Substitutions in a nanobody against a Burkholderiales cupin

Target, a cupin from Burkholderiales: MNMIKKSWTDLSAESISEEAIRALHRPQENFKIYVNTYEAGASVPAKAGHAFVLYVLAGSCKISGDGKEVALSAAEWISLEKGAYTFDVVGNEDLKLVKVFSLS

Starting binder, a 120-residue nanobody: EVQLVESGGGLVQPGGSLRLSCTTSTSVLSLVQVGWYRQAPGKQRELVASIMFYGKADYADSMKGRFTISRDNARNTVFLEMNNLTTEDTAVYYCNAEKLLRDYTYADYWGQGTQVTVSS

Structure prediction before any mutation:
């Protein structure tokens, strides 16, 4: 599994937002979309049963899984395979993120 | 303005293989979706394959298993590998790309097309 992050600014000159993310994942009934906020300093285990796309709206985190890790901050995103992950909130800001799962 | 240039078309025998390329004038990372369409004489343009910015590829049912779409982000190029070609695959193949605009609508861009001819 390769954990290669991308920048929102490659896709759009507009600030990242839930609205823009939903516009990118059409038709929306084919996706399940979650918006989460985690406090600064949190370490959150998560198990994803399907591949998903993750966007950071605010804050920063380190994502660990399968012996690999990647750091993301606001306006960065990544496509991840199903698997077990740990999300560590980095820095003094709360982490706000959007996860998009394809239902097909 | 996004310009798309197709290449790799030509004459091939039935059962043969061909690889089409679509080179984009802007980074492929800025494109929400890149896809291949084809149009045979007297027929409507039809989707062949597309790939989303997050890596998911979709294929028309008749192309599954024979065609593969992929991209090379460093070269701003999207490929269509076509295998086990038949005369029914003869068409002009067009590259299409979608880009997200400020108002969260999409702009479509099209290449000039490249001819694929499958003939004995």
């Amino acid at each position: 599994m390769n954990m290669i992050k991308k920048s929102w600014t490659d896709l759009s000159a507009e600030s990242i937002s839930e609205e823009a993310i939903r516009a990118l994942h059409r038709p929306q009934e084919n996706f399940k979309i979650y918006v989460n906020t985690y406090e600064a300093g949190a370490s959150v285990p998560a198990k994803a049963g399907h591949a998903f796309v993750l966007y950071v709206l605010a804050g920063s985190c380190k994502i660990s899984g399968d012996g690999k890790e990647v750091a993301l901050s606001a306006a960065e995103w990544i496509s991840l395979e199903k698997g077990a992950y740990t999300f560590d909130v980095v820095g003094n800001e709360d982490l706000k993120l959007v996860k998009v799962f394809s239902l097909s | 303005e996004v310009q798309l240039v197709e290449s790799g078309g030509g004459l091939v025998q039935p059962g043969g293989s061909l690889r089409l390329s679509c080179t984009t004038s802007t980074s492929v990372l800025s494109l929400v979706q890149v896809g291949w369409y084809r149009q045979a004489p007297g027929k409507q343009r039809e989707l062949v394959a597309s790939i989303m910015f997050y890596g998911k590829a979709d294929y028309a049912d008749s192309m599954k298993g024979r065609f593969t779409i992929s991209r090379d982000n460093a070269r701003n190029t999207v490929f269509l590998e076509m295998n086990n070609l038949t005369t029914e695959d003869t068409a002009v193949y067009y590259c299409n790309a979608e880009k997200l605009l400020r108002d969260y609508t999409y702009a479509d861009y099209w290449g000039q097309g490249t001819q694929v001819t499958v003939s004995s």

The site spans the target's helical residues Asp10, Leu11, Glu19, Ala20, Ala23 and Leu24, strand residues Val53, Tyr55, Trp77 and Ser79, and nearby Lys6, Glu14, His25 and Arg26. Numbering is sequential along each chain. All structures and binding outcomes here are computed, not measured. Each step is compared with the working design, the best so far.

Step 1 is L31I + L100N. Binder Leu31 in CDR1 grazes target Leu11, and Leu100 in CDR3 packs against target Leu24. Probably, the pair leaves the binder holding the target much less tightly. No reliable pose emerges. An amide may suit Leu24 poorly, but either substitution could be responsible.

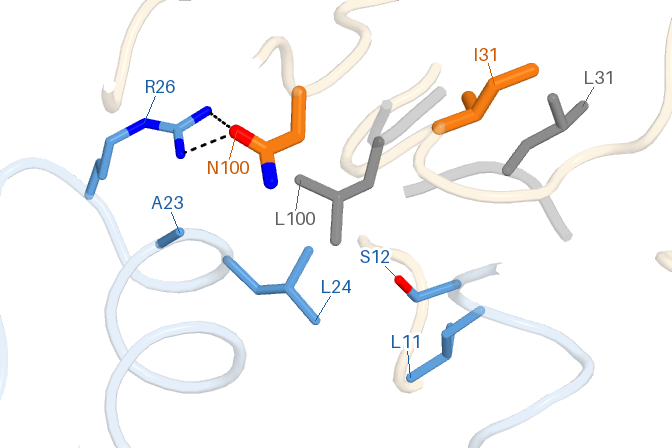
L31I + L100N near target Leu11 and Leu24, with old side chains gray, new ones orange and target residues blue. Each close-up shows one of several predicted models, with close polar atoms joined by dashes; the text follows the consensus of the predictions, so the two can differ.

Step 2, S30G + L100D, changes the same leucine and CDR1 Ser30, which brushes target Asp10 and Leu11. The complex is predicted to form far less readily, and its arrangement is uncertain. Burying a carboxylate against Leu24 would be costly, and glycine may loosen the loop.

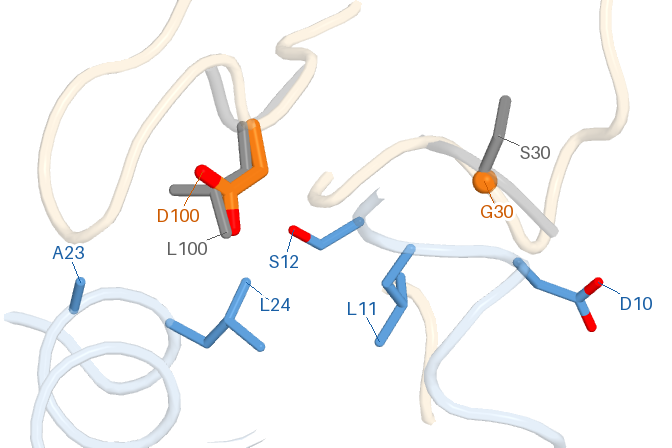
S30G + L100D overlaid on the earlier pose, near target Asp10, Leu11 and Leu24.

Step 3 is F53M + Y106V. CDR2 Phe53 lies against target Leu11, Leu24, Tyr55 and Trp77. CDR3 Tyr106 rests on target Arg26 and hydrogen-bonds to the Ala23 backbone. If tested, this variant should come out far behind the working design. It finds no dependable placement, perhaps because both broad rings are gone.

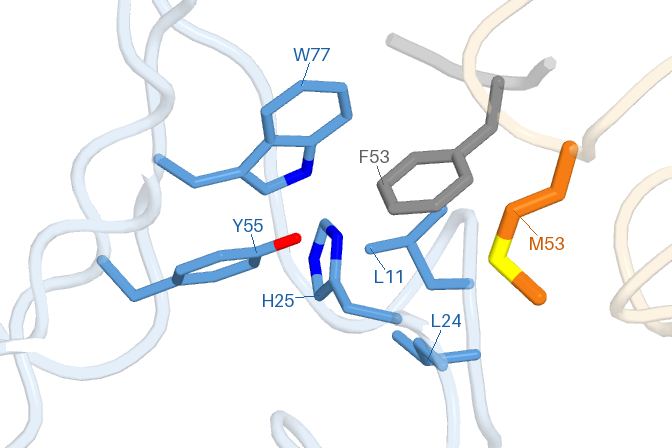
F53M among target Leu11, Leu24, Tyr55 and Trp77.

Step 4, Y54V + Y106E, replaces Tyr106 again, along with CDR2 Tyr54, which packs on target His25, Val53 and Trp77 and makes a backbone hydrogen bond with Ser79. The predicted result is a large setback. The pose is unresolved, and lost aromatic surface at either position could explain it.

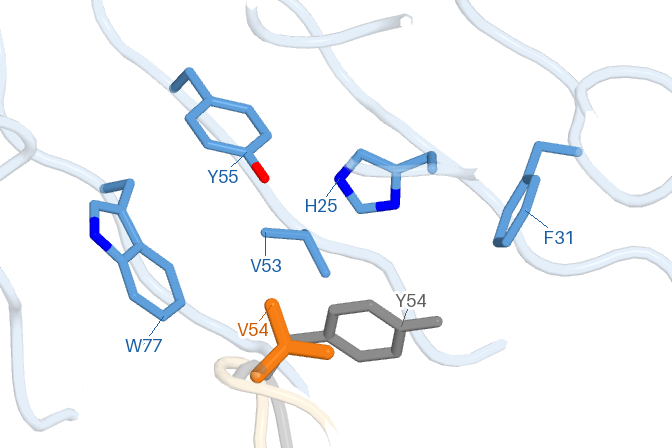
Y54V overlaid on the earlier pose, near target His25, Val53 and Trp77.

Step 5 is Y104F alone, removing the hydroxyl from a CDR3 ring that lies over target Glu19 and Ala20. The modeled complex suggests much looser binding, with no trustworthy pose. The tyrosine's packing contacts do not explain why so small a change matters.

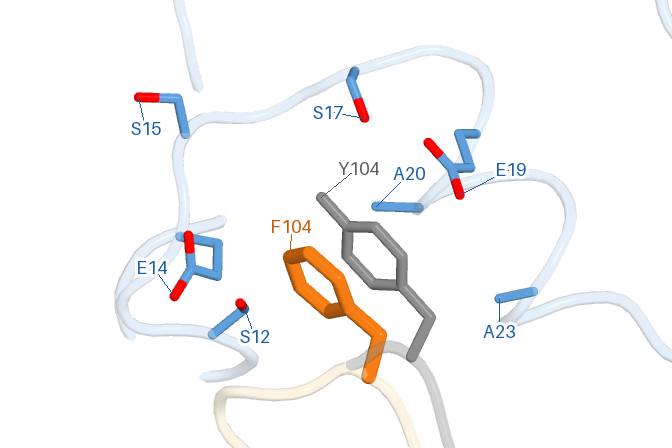
Y104F overlaid on the earlier pose, near target Glu19, Ala20 and Ala23.

Step 6, Y106F, removes the hydroxyl from the binder tyrosine that touches target Ala23 and Arg26. The binder is now expected to bind far more readily. Phe106 packs on target Leu24 and Arg26, while the Ala23 hydrogen bond disappears, as does a salt bridge from binder Arg102 to target Glu14. A wholly nonpolar ring may settle better here. This becomes the working design.

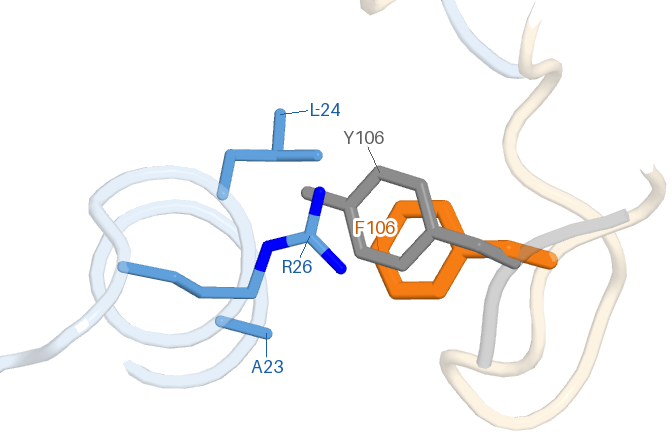
Y106F beside target Ala23, Leu24 and Arg26.

Step 7 is S30E + Y104F. Binder Ser30 still skims target Asp10 and Leu11, and Tyr104 covers Glu19 and Ala20. Binding is probably much weaker, and no convincing pose appears. Glutamate could be repelled by Asp10, though Y104F has already been costly alone.

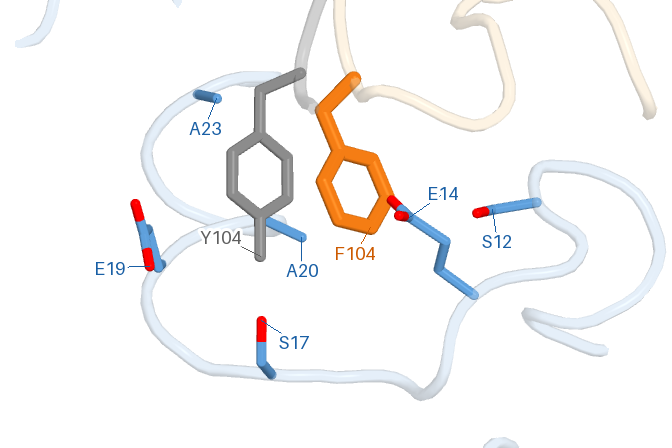
Y104F overlaid on the earlier pose, near target Glu14, Glu19 and Ala20.

Step 8, Y54D + D103R, changes the CDR2 tyrosine against target His25, Val53 and Trp77, and a CDR3 aspartate close to the like-charged target Glu14. The modeled complex forms far less readily. Arg103 gains a salt bridge to target Glu19 and a backbone hydrogen bond with Glu14, and binder Lys56 bonds to target Ser102. However, Asp54 loses target His25 while keeping its other partners, and binder Leu100 leaves target Leu24. The new polar contacts apparently cannot repay the lost packing.

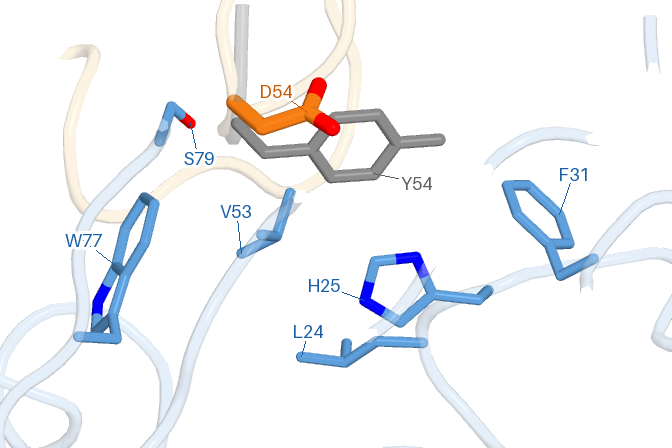
Y54D near target His25, Val53, Trp77 and Ser79.

Step 9 is L31D, at the CDR1 leucine that only grazes target Leu11. In a test, it should fall well behind the working design. No credible pose is found. So faint a contact hardly explains this, and the leucine may instead support the loop's shape.

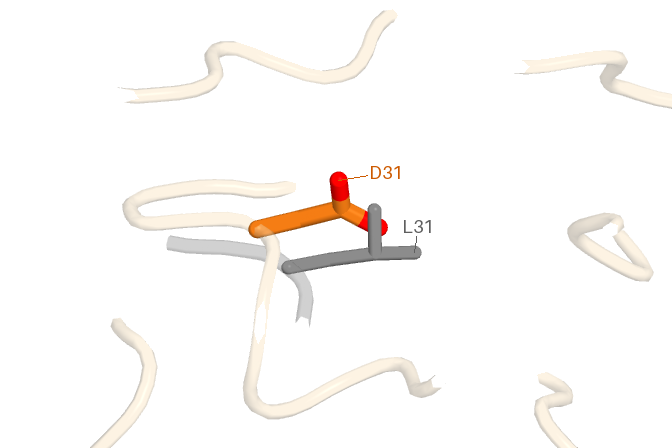
L31D, with no target residue close enough to draw.

Step 10 is E98S + L101Y, both in CDR3. In the working design, Glu98 forms a salt bridge with target Arg26, and Leu101 brushes target Glu14. In sum, the prediction is a setback. Neither new residue holds a steady contact, although binder Tyr104 gains a hydrogen bond to target Glu19 and packing on Ala23. The lost bridge is one possible cause, but it is not isolated.

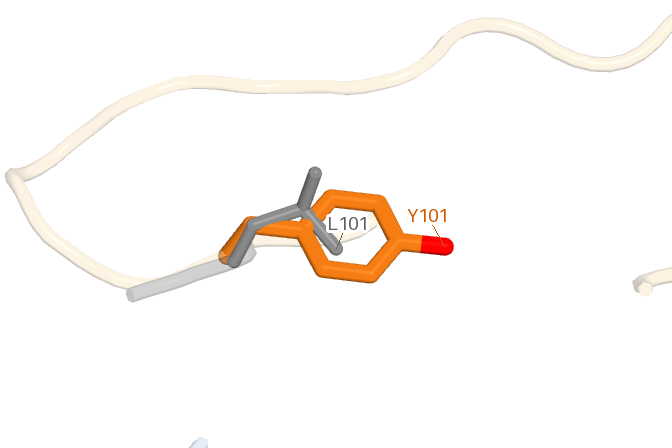
L101Y, with no target residue within drawing range.

Step 11, L29N + L31Q, changes CDR1 Leu29, which packs on target Lys6 and Asp10, and Leu31, at the edge of target Leu11. The model suggests that binding loosens greatly. Asn29 keeps only Asp10, and Gln31 still just reaches Leu11. Polar amides may provide less packing and loop support than the leucines.

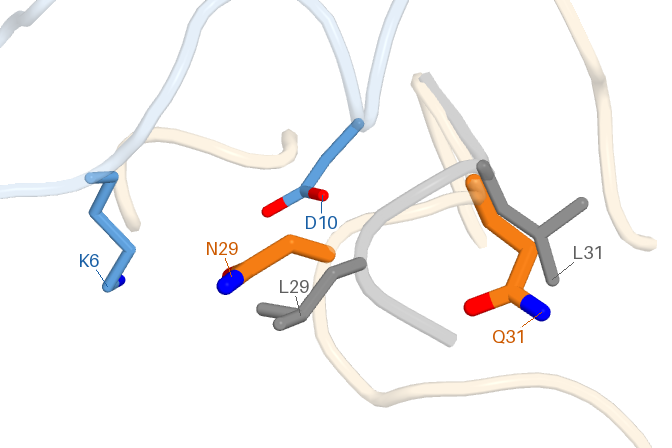
L29N + L31Q near target Lys6 and Asp10.

Step 12 is Y104S + F106Y, at the binder rings lying on target Glu19 and Ala20, and on Leu24 and Arg26, respectively. The binder is now predicted to bind less readily. Ser104 merely brushes target Glu14, while Tyr106 keeps the packing and regains the Ala23 hydrogen bond. Uncovering the helix and reversing step 6 may both contribute.

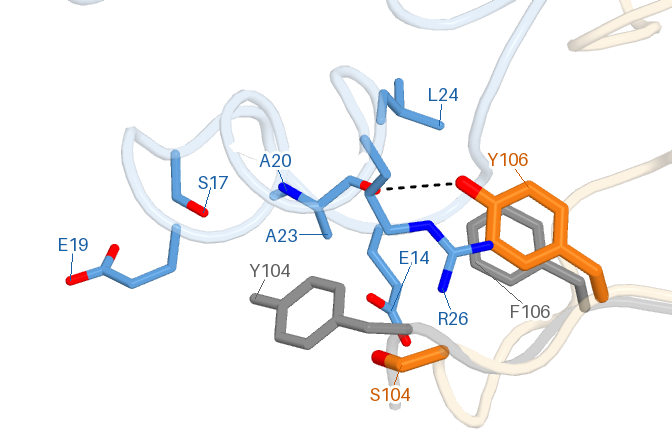
Y104S + F106Y near target Glu14, Glu19, Ala20, Ala23, Leu24 and Arg26.

Step 13, Y104L, puts a branched aliphatic side chain in place of the binder ring over target Glu19 and Ala20. This probably leaves binding far weaker. The pose cannot be assigned reliably, so in this background hydrophobicity alone seems insufficient.

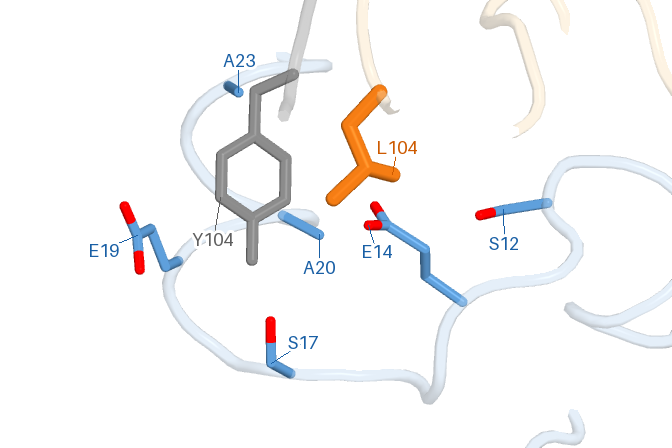
Y104L overlaid on the earlier pose, near target Glu19, Ala20 and Ala23.

Step 14 is F106N, replacing the binder ring against target Leu24 and Arg26. Upon this substitution, the complex is expected to form much less readily, and no firm pose results. A small polar amide presumably cannot cover the leucine and the arginine's aliphatic stem.

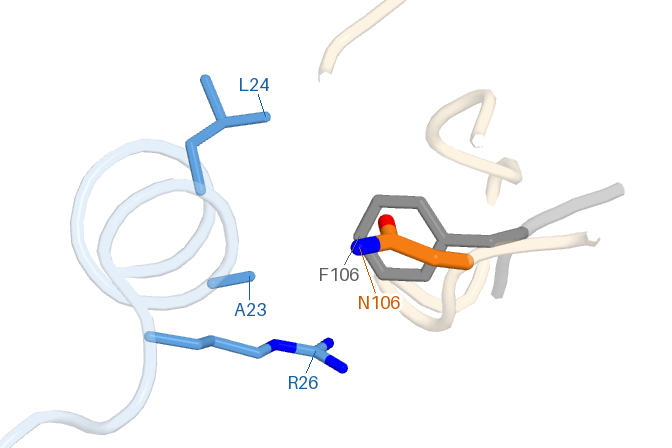
F106N beside target Ala23, Leu24 and Arg26.

Step 15, E98W + L100Q, changes the binder's partners for target Arg26 and Leu24, respectively. If tested, it should trail the working design by a wide margin. Its placement is uncertain. Every polar replacement of Leu100 has fared badly, though always alongside another substitution.

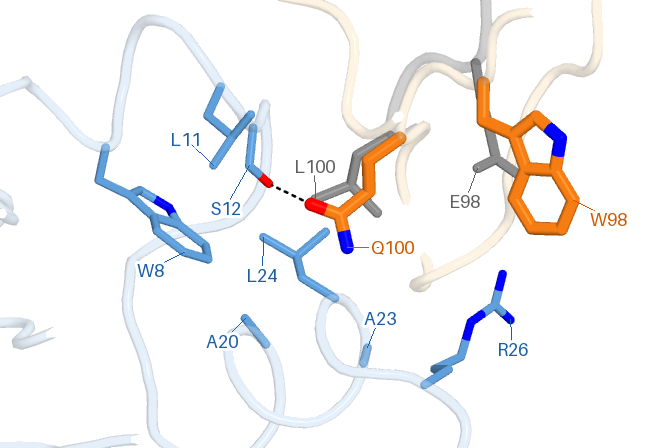
E98W + L100Q near target Trp8, Leu24 and Arg26.

Step 16 is V34L + E98K. CDR1 Val34 has no steady target contact, and Glu98 pairs with target Arg26. The computed outcome is an improvement. Neither new residue steadily touches the target, but binder Tyr104 gains packing on target Ala23. The salt bridge is thus dispensable here, which weakens it as an explanation for step 10. The benefit may come indirectly from loop positioning. Both substitutions are carried forward.

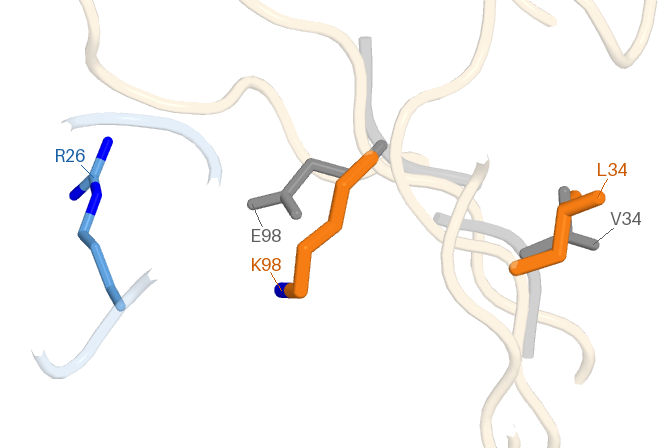
V34L + E98K, with target Arg26 drawn.

Step 17 is V28I + Y104L. CDR1 Val28 makes no lasting target contact, while Tyr104 now packs on target Glu19, Ala20 and Ala23 and has a backbone hydrogen bond with Arg26. The modeled complex suggests tighter binding. Ile28 stays off the target, Leu104 keeps Glu19 and Ala20, and binder Leu100 gains target Trp8. Since Y104L alone was costly in step 13, its effect seems to depend on Ile28, the step 16 pair, or both. This becomes the working design.

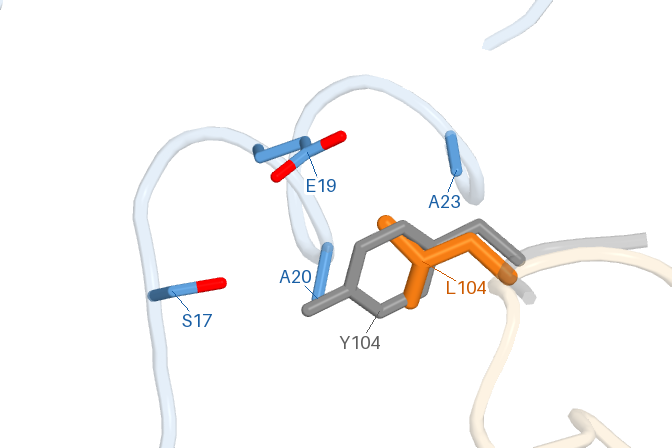
Y104L near target Glu19, Ala20 and Ala23.

Step 18 is F53D + F106Y. Binder Phe53 sits against target Leu11, Leu24 and Trp77, and Phe106 against Leu24. The binder is now predicted to bind far less readily, with no dependable pose. A charge in this hydrophobic patch is a likely cause, though the restored hydroxyl may add to it.

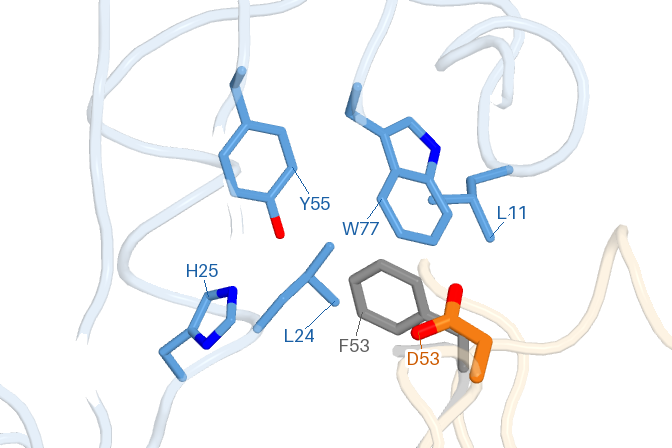
F53D overlaid on the earlier pose, among target Leu11, Leu24 and Trp77.

The best design is that of step 17, carrying V28I + V34L + E98K + Y104L + Y106F. It is predicted to bind far better than the start, with a confidently modeled interface.

Final binder: EVQLVESGGGLVQPGGSLRLSCTTSTSILSLVQLGWYRQAPGKQRELVASIMFYGKADYADSMKGRFTISRDNARNTVFLEMNNLTTEDTAVYYCNAKKLLRDLTFADYWGQGTQVTVSS

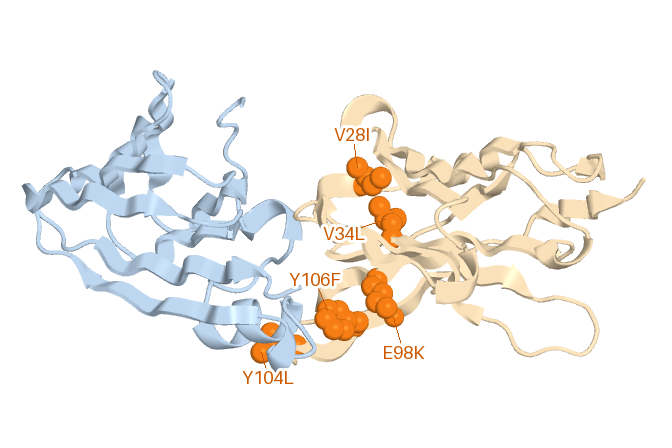
The final complex, with the target pale blue, the binder pale orange and side chains that differ from the start as orange spheres.

The predictions favor nonpolar coverage of target Leu24, supplied by binder Val32, Phe53, Leu100 and Phe106. Phe53 also reaches target Leu11 and Trp77, and Leu100 reaches Trp8. The clearest single preference is at binder position 106, where phenylalanine beats tyrosine and asparagine. Aromatic residues appear best at binder positions 53 and 54, with Tyr54 covering target His25, Val53 and Trp77, although neither was changed alone.

At the edges, the models favor keeping binder Leu29 against target Asp10 and Leu31 in CDR1, and the final design has Arg102 paired with target Glu14. Binder position 104 covers target Glu19 and Ala20, with tyrosine preferred in the earlier backgrounds and leucine succeeding only alongside Ile28, Leu34 and Lys98. The predictions argue against polar or charged replacements at binder positions 31, 53, 100 and 106, against shrinking Tyr54, and against trading packing for extra salt bridges or hydrogen bonds.